Interviewer: The surface this nanobody covers is a mostly helical patch on the bacterial general secretion pathway protein GspF. The target sequence is: MSLRRARSVDEYVEWVRQAVFEVDDLRDCLEYESEDLATFPAFLDPLEAGIKAIYTAMKDGSYAFGREDLPFMDLAGKYAEEIPFHTLLKQINETHRRGIDVGGDDA

The starting nanobody is: EVQLVESGGGVVQPGGSLRLSCVASRIDIGNDMMAWYRQTPGNQRDWLATIIGPSAIIYADSVKGRFTVSRDNAKNTVYLQMNSLRPEDTALYYCRDESSGYWGQGTLVTVSS

Modelled complex:
Amino acid sequence: MSLRRARSVDEYVEWVRQAVFEVDDLRDCLEYESEDLATFPAFLDPLEAGIKAIYTAMKDGSYAFGREDLPFMDLAGKYAEEIPFHTLLKQINETHRRGIDVGGDDA
Amino acid sequence: EVQLVESGGGVVQPGGSLRLSCVASRIDIGNDMMAWYRQTPGNQRDWLATIIGPSAIIYADSVKGRFTVSRDNAKNTVYLQMNSLRPEDTALYYCRDESSGYWGQGTLVTVSS
Repeated sequence: MSLRRARSVDEYVEWVRQAVFEVDDLRDCLEYESEDLATFPAFLDPLEAGIKAIYTAMKDGSYAFGREDLPFMDLAGKYAEEIPFHTLLKQINETHRRGIDVGGDDA
Repeated sequence: EVQLVESGGGVVQPGGSLRLSCVASRIDIGNDMMAWYRQTPGNQRDWLATIIGPSAIIYADSVKGRFTVSRDNAKNTVYLQMNSLRPEDTALYYCRDESSGYWGQGTLVTVSS
């Protein structure tokens, strides 16, 4: 398995938009399985907020690439088996840390 | 058994600040995922912020930029610094140790002139 980076800004924004969809879908699935909405997994609220913060920053122009992991990556790693889209999150994080893949060799 | 005790609540004017404390006993919370919530009557508890590890903290949009979470491992304590308080921040504030599932009993914050 190899992690890839987004090849354009448009693809990167689309990956983040997809992650927003996936975390909303995960919440819906957990609501279906639970008789009591107050018993959601502890990771869900911070994961959702962290993903949506990136998308919001992209939409309002305040997003910046960085050299550190996105805040939710420790969470995504710790709960990877409960997060069906964790590979998407890893690829978003790789793009965040290393920028857009413009097709050149990574030396 | 784990005990979490919140304190620091009180009455404050809009625009004011408060610092809440959550002191843990019978568990070392230094590496635990800890969270702050608040609740108004008749509503579900609202998640505010989570400290995931030593340096990873995520905030709800409603409080981002105004609230800050920190921890002091020497005192086995998590803090919620609340600035620029608004009337809608009036609530009972709880901490939770997400590893154990224990809740504190809450501390009341009232933002009113």

How do they meet?

Designer: The binder's Ile58, in CDR2, lies against the target's Pro46, Ala49, Gly50, Pro71 and Phe72. In the same loop, Thr50 meets target Pro46 and Ile52 meets target Leu75. Framework Trp47 covers target Asp45, Pro46 and Ala49. Met33 in CDR1 touches target Ala42 and Leu75, and Glu98 in CDR3 also touches that alanine.

Numbering runs sequentially along each chain, without an antibody scheme. Every structure and binding effect here is computed rather than measured.

Interviewer: What impact does the first round's edit, A56S, have on binding strength?

Designer: Predicted strength increases. The binder's Ala56, in CDR2, only grazes target Pro71, whereas serine rests against target Asp74 and hydrogen-bonds to it. A small hydroxyl is a natural partner for a carboxylate, which probably outweighs binder Ile58 losing touch with target Gly50. The edit joins the parent sequence, the best design so far, on which each new round builds.

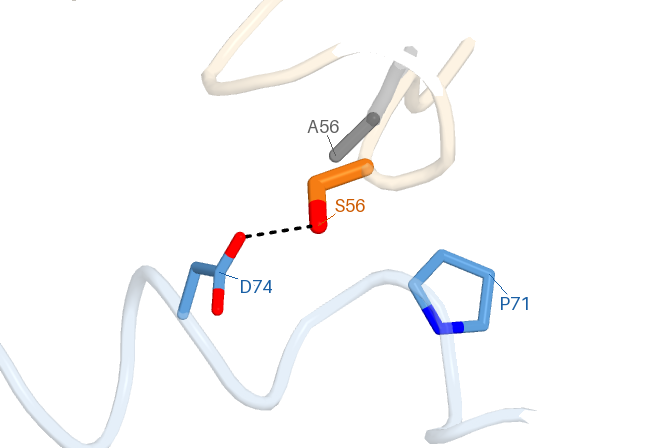
A56S is shown with the old side chain in gray, the new one in orange, and target Pro71 and Asp74 in blue. Throughout, dashed lines are the polar contacts of just the one model drawn; the discussion ignores those that don't recur across predictions.

Interviewer: Does binding get worse or better with S99D?

Designer: Far better, by prediction. Ser99 in the binder's CDR3 hardly reaches target Lys78, but aspartate forms a salt bridge with it. Binder Met33 also gains contact with that lysine, so charge pairing and packing may both contribute. Asp99 is carried forward.

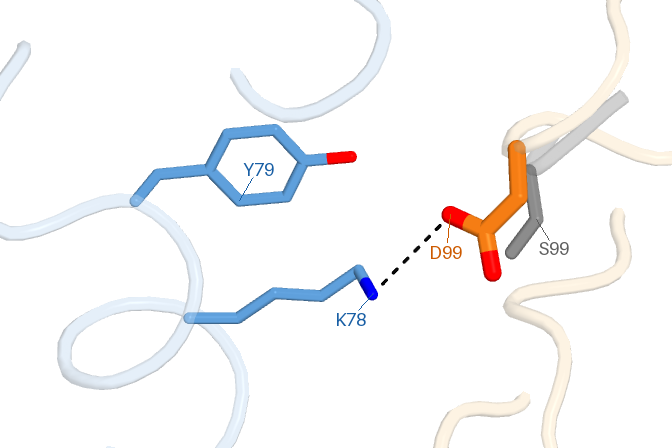
S99D is shown with target Lys78 and Tyr79.

Interviewer: Compared with the parent sequence, does M33L improve binding?

Designer: No, modelled binding declines. The binder's Met33 now spans target Ala42, Leu75, Lys78 and Tyr79. Leucine keeps only Leu75 and Tyr79, although binder Ile58 picks up target Ala49. A shorter, branched side chain apparently cannot cover what flexible methionine does, so Met33 stays.

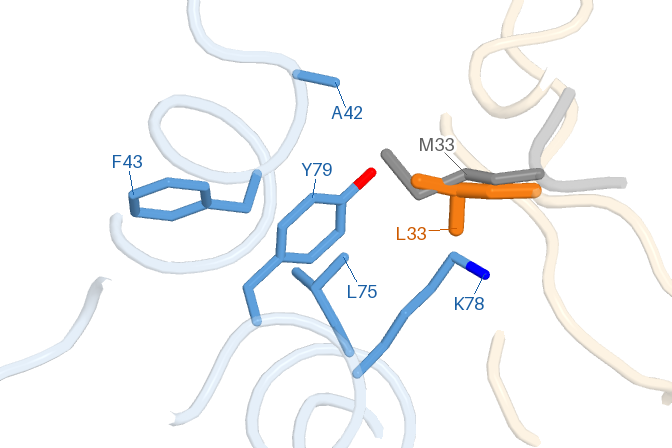
M33L is shown with target Ala42, Phe43, Leu75, Lys78 and Tyr79.

Interviewer: Does I52V outperform the parent sequence?

Designer: No, they are predicted to perform alike. Valine at this CDR2 position keeps isoleucine's contact with target Leu75 and adds target Asp74. Either branched hydrophobic residue seems adequate, and the parent sequence keeps Ile52.

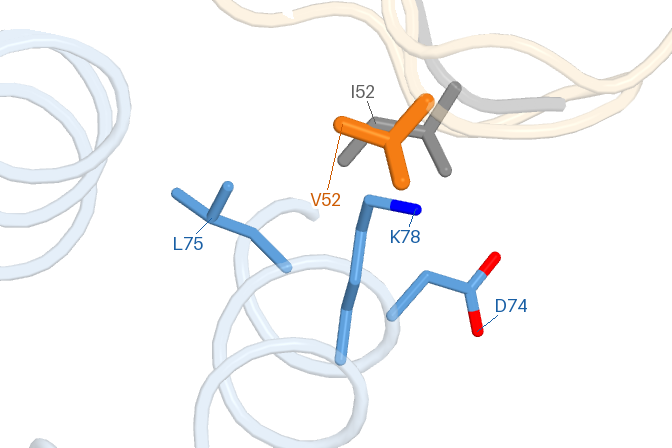
I52V is shown with target Asp74, Leu75 and Lys78.

Interviewer: Is S55H enhancing, neutral or detrimental for affinity?

Designer: Neutral, as computed. Ser55 in CDR2 skims target Asp74, and histidine skims target Pro71 instead. Neither really engages the surface, which may be why the extra bulk matters little. The edit is not kept.

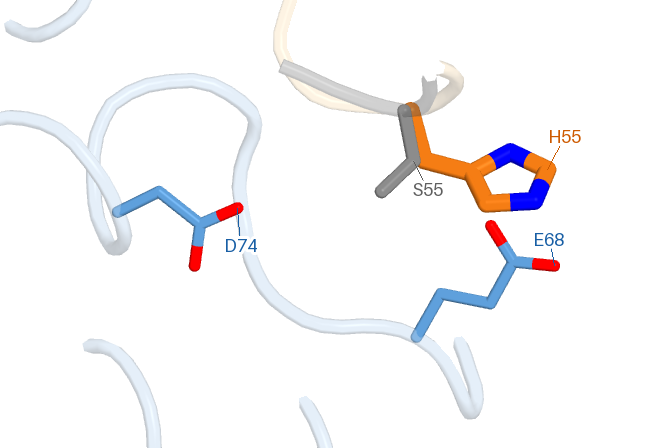
S55H is shown with target Glu68 and Asp74.

Interviewer: What does M33D do to binding strength?

Designer: Predicted strength decreases. Aspartate makes a salt bridge with target Lys78 but gives up methionine's packing across Ala42, Leu75, Lys78 and Tyr79. Binder Ser56 also loses its hydrogen bond and packing with target Asp74, while binder Ile58 gains target Ala49 and Gly50. Taken with the leucine result, this suggests that broad coverage matters more here than a charge pair. Met33 remains.

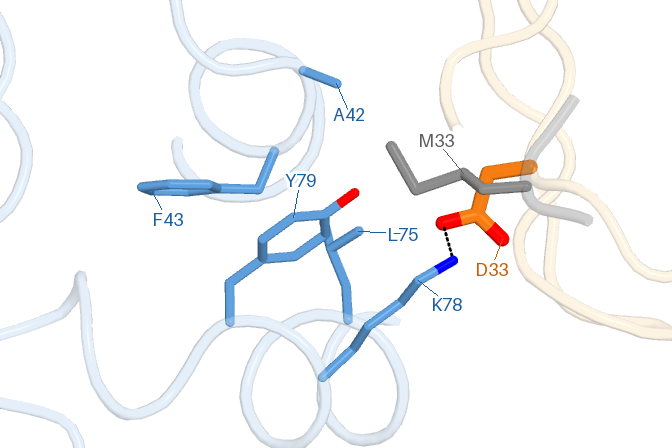
M33D is shown with target Ala42, Phe43, Leu75, Lys78 and Tyr79.

Interviewer: Is binding worse or better with I58A?

Designer: Far worse, according to the prediction. The binder's Ile58 sits against target Pro46, Pro71 and Phe72. With alanine, no reliable bound arrangement emerges, so there are no new contacts to describe. A methyl group is plausibly too small to fill this hydrophobic spot, and the edit is dropped.

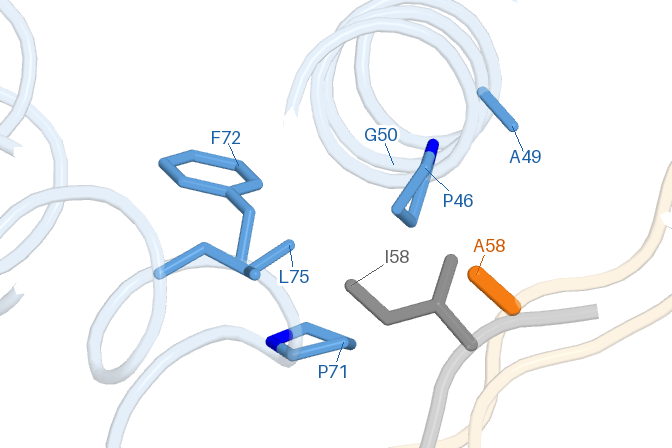
I58A is shown with target Pro46, Ala49, Gly50, Pro71, Phe72 and Leu75.

Interviewer: Does I57L bind better than the parent sequence?

Designer: No, expected binding is on a par. At this CDR2 position, isoleucine and leucine both just brush target Pro71, so moving the branch point probably changes little at the interface. The binder keeps Ile57.

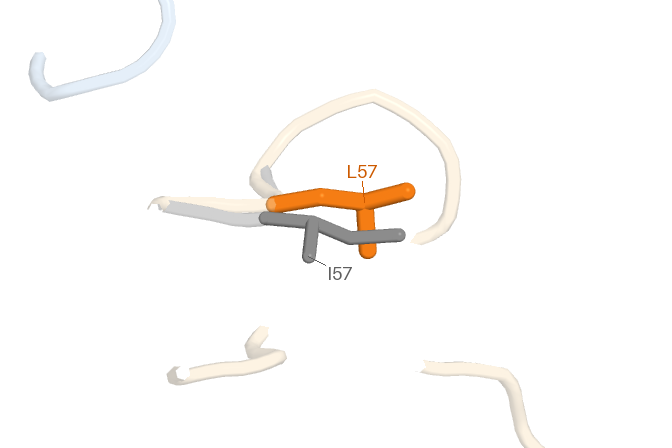
I57L is shown with no target residue close enough to be drawn.

Interviewer: Does the S56K variant outperform the parent sequence?

Designer: No, it is predicted to underperform by a wide margin. Lysine replaces serine's hydrogen bond and packing on target Asp74 with a salt bridge. Elsewhere, binder Met33 loses target Lys78, and binder Gln44 gains target Leu37. Those shifts suggest that the long side chain alters how the nanobody sits, at a cost the matching charge cannot repay. Ser56 stays.

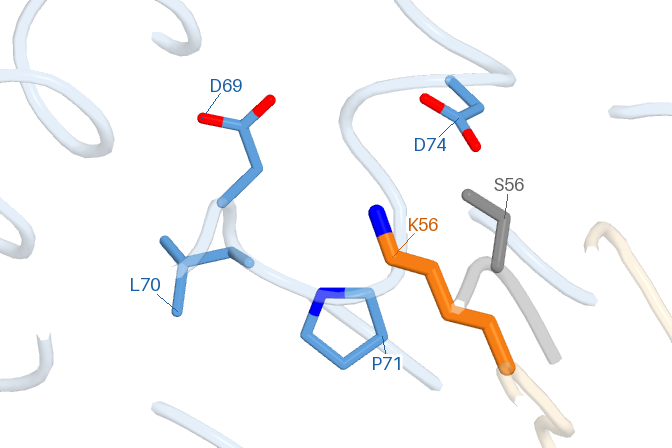
S56K is shown with target Asp69, Leu70, Pro71 and Asp74.

Interviewer: How would you classify the effect of S56D on affinity?

Designer: Detrimental, in the model. Where the binder's serine hydrogen-bonds to target Asp74, aspartate sets one negative charge beside another. Repulsion is the likely problem, and binder Met33 also loses contact with target Lys78. The parent sequence is unchanged.

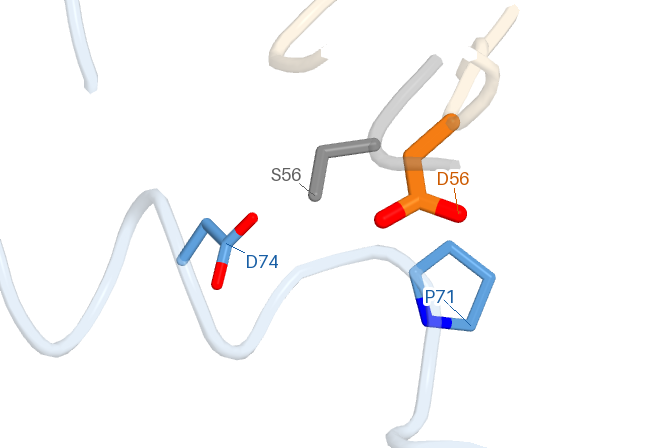
S56D is shown with target Pro71 and Asp74.

Interviewer: What is the impact of T50S?

Designer: Computed binding strength is essentially unaffected. Serine lies against target Pro46 as the CDR2 threonine does, so the methyl group looks dispensable. Binder Met33 loses target Lys78 here too, which suggests that this loss alone does not explain the earlier declines. Thr50 is retained.

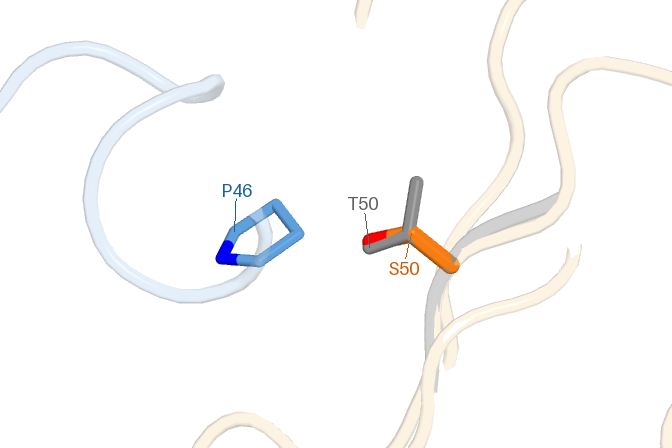
T50S is shown with target Pro46.

Interviewer: Does S56L make binding worse or better?

Designer: Much worse, the prediction says. Leucine has no hydroxyl to reproduce serine's hydrogen bond with target Asp74, and its bulk may crowd the site. That is inference from chemistry, since this variant cannot be placed on the target with confidence. The binder keeps Ser56.

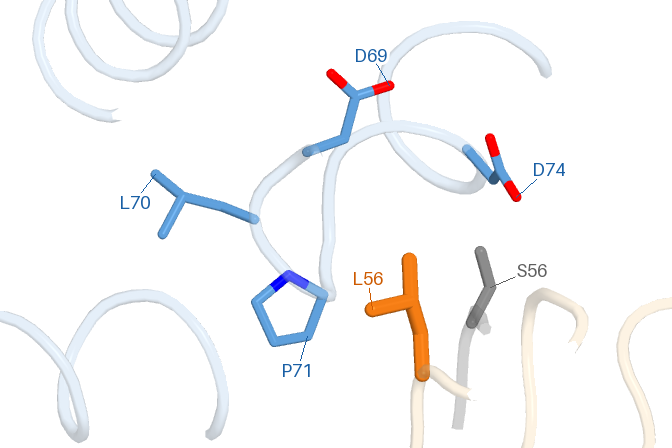
S56L is shown with target Asp69, Leu70, Pro71 and Asp74.

Interviewer: Against the parent sequence, is binding improved with Y59M?

Designer: No, predicted binding is about level. Tyrosine and methionine at this CDR2 position both make only glancing contact with target Ala49. Binder Ile58 gains packing on that alanine without evident benefit, and the edit is set aside.

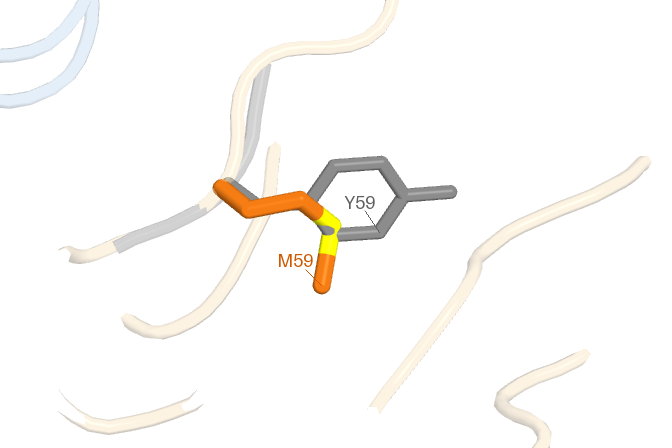
Y59M is shown with no target residue near enough to be drawn.

Interviewer: Does I58F outperform the parent sequence?

Designer: Yes, it is predicted to bind better. Phenylalanine keeps isoleucine's contacts with target Pro46, Pro71 and Phe72 and extends to Gly50 and Leu75. Binder Ser56 also gains a hydrogen bond to the backbone of target Pro71. The ring seems to fill the hydrophobic space between the helices more completely, consistent with alanine's poor showing. Phe58 enters the parent sequence.

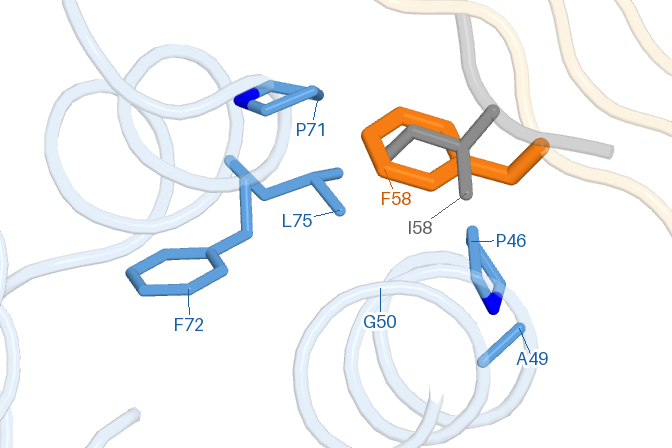
I58F is shown with target Pro46, Ala49, Gly50, Pro71, Phe72 and Leu75.

Interviewer: Is E98I enhancing, neutral or detrimental?

Designer: Strongly detrimental to predicted affinity. Glu98 in CDR3 rests on target Ala42, and the isoleucine variant yields no trustworthy model of the complex. That modest contact does not explain so large an effect. The binder keeps Glu98.

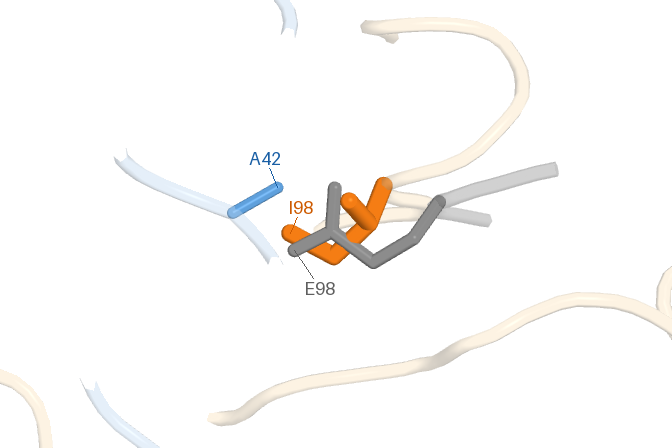
E98I is shown with target Ala42.

Interviewer: With Phe58 now in the binder, what impact does S56D have?

Designer: Modelled binding strength decreases again. Aspartate still touches target Asp74, but brings a like charge close to it and forfeits serine's hydrogen bonds to Asp74 and the Pro71 backbone. Binder Ile52 also loses a contact with target Asp74. The charge mismatch appears to persist beside the new ring, so Ser56 stays.

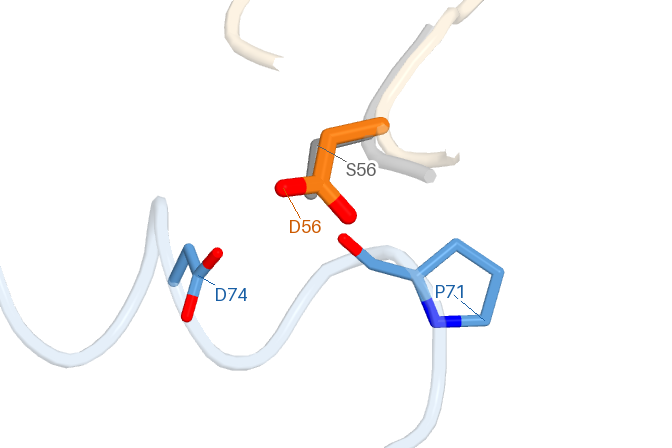
S56D is shown beside target Pro71 and Asp74.

Interviewer: Which design comes out best overall?

Designer: The one carrying A56S, I58F and S99D. It is predicted to bind far better than the starting nanobody, and its interface is modelled with confidence. Its sequence is: EVQLVESGGGVVQPGGSLRLSCVASRIDIGNDMMAWYRQTPGNQRDWLATIIGPSSIFYADSVKGRFTVSRDNAKNTVYLQMNSLRPEDTALYYCRDEDSGYWGQGTLVTVSS

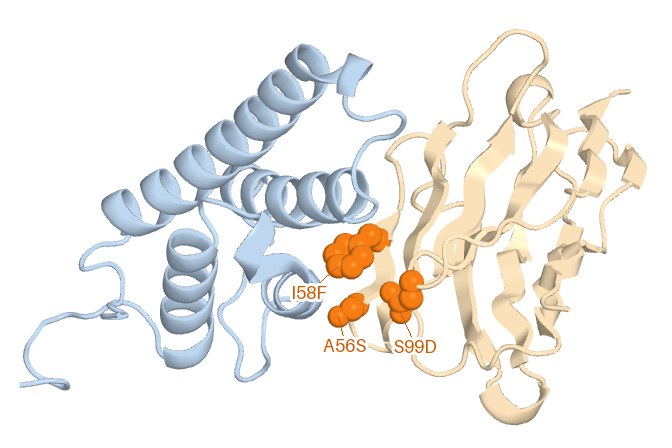
The whole final complex is shown with the target in pale blue, the binder in pale orange, and the side chains that differ from the start as orange spheres.

Interviewer: What does this target want from a binder?

Designer: The predictions favor a well-filled hydrophobic centre with fitted polar partners around it. At binder position 58, that means a large nonpolar side chain, with phenylalanine the best of those tried, against target Pro46, Gly50, Pro71, Phe72 and Leu75. At 33, they favor flexible methionine across target Ala42, Leu75, Lys78 and Tyr79. At 56 they favor serine, a small hydrogen-bond donor for target Asp74 and the Pro71 backbone, and at 99 an aspartate to pair with target Lys78.

The binder's Trp47, Thr50, Ile52 and Glu98 complete the interface. Trp47 is untested, positions 50 and 52 accept slightly smaller relatives, and Glu98 is worth keeping although the reason is unclear. Binder positions 55, 57 and 59 tolerate the edits tried.

The predictions argue against alanine at 58, leucine or aspartate at 33, isoleucine at 98, and bulk or negative charge at 56. They favor a new salt bridge where the old side chain was doing little, as at 99, but not where it displaces a good fit, as at 33 and 56.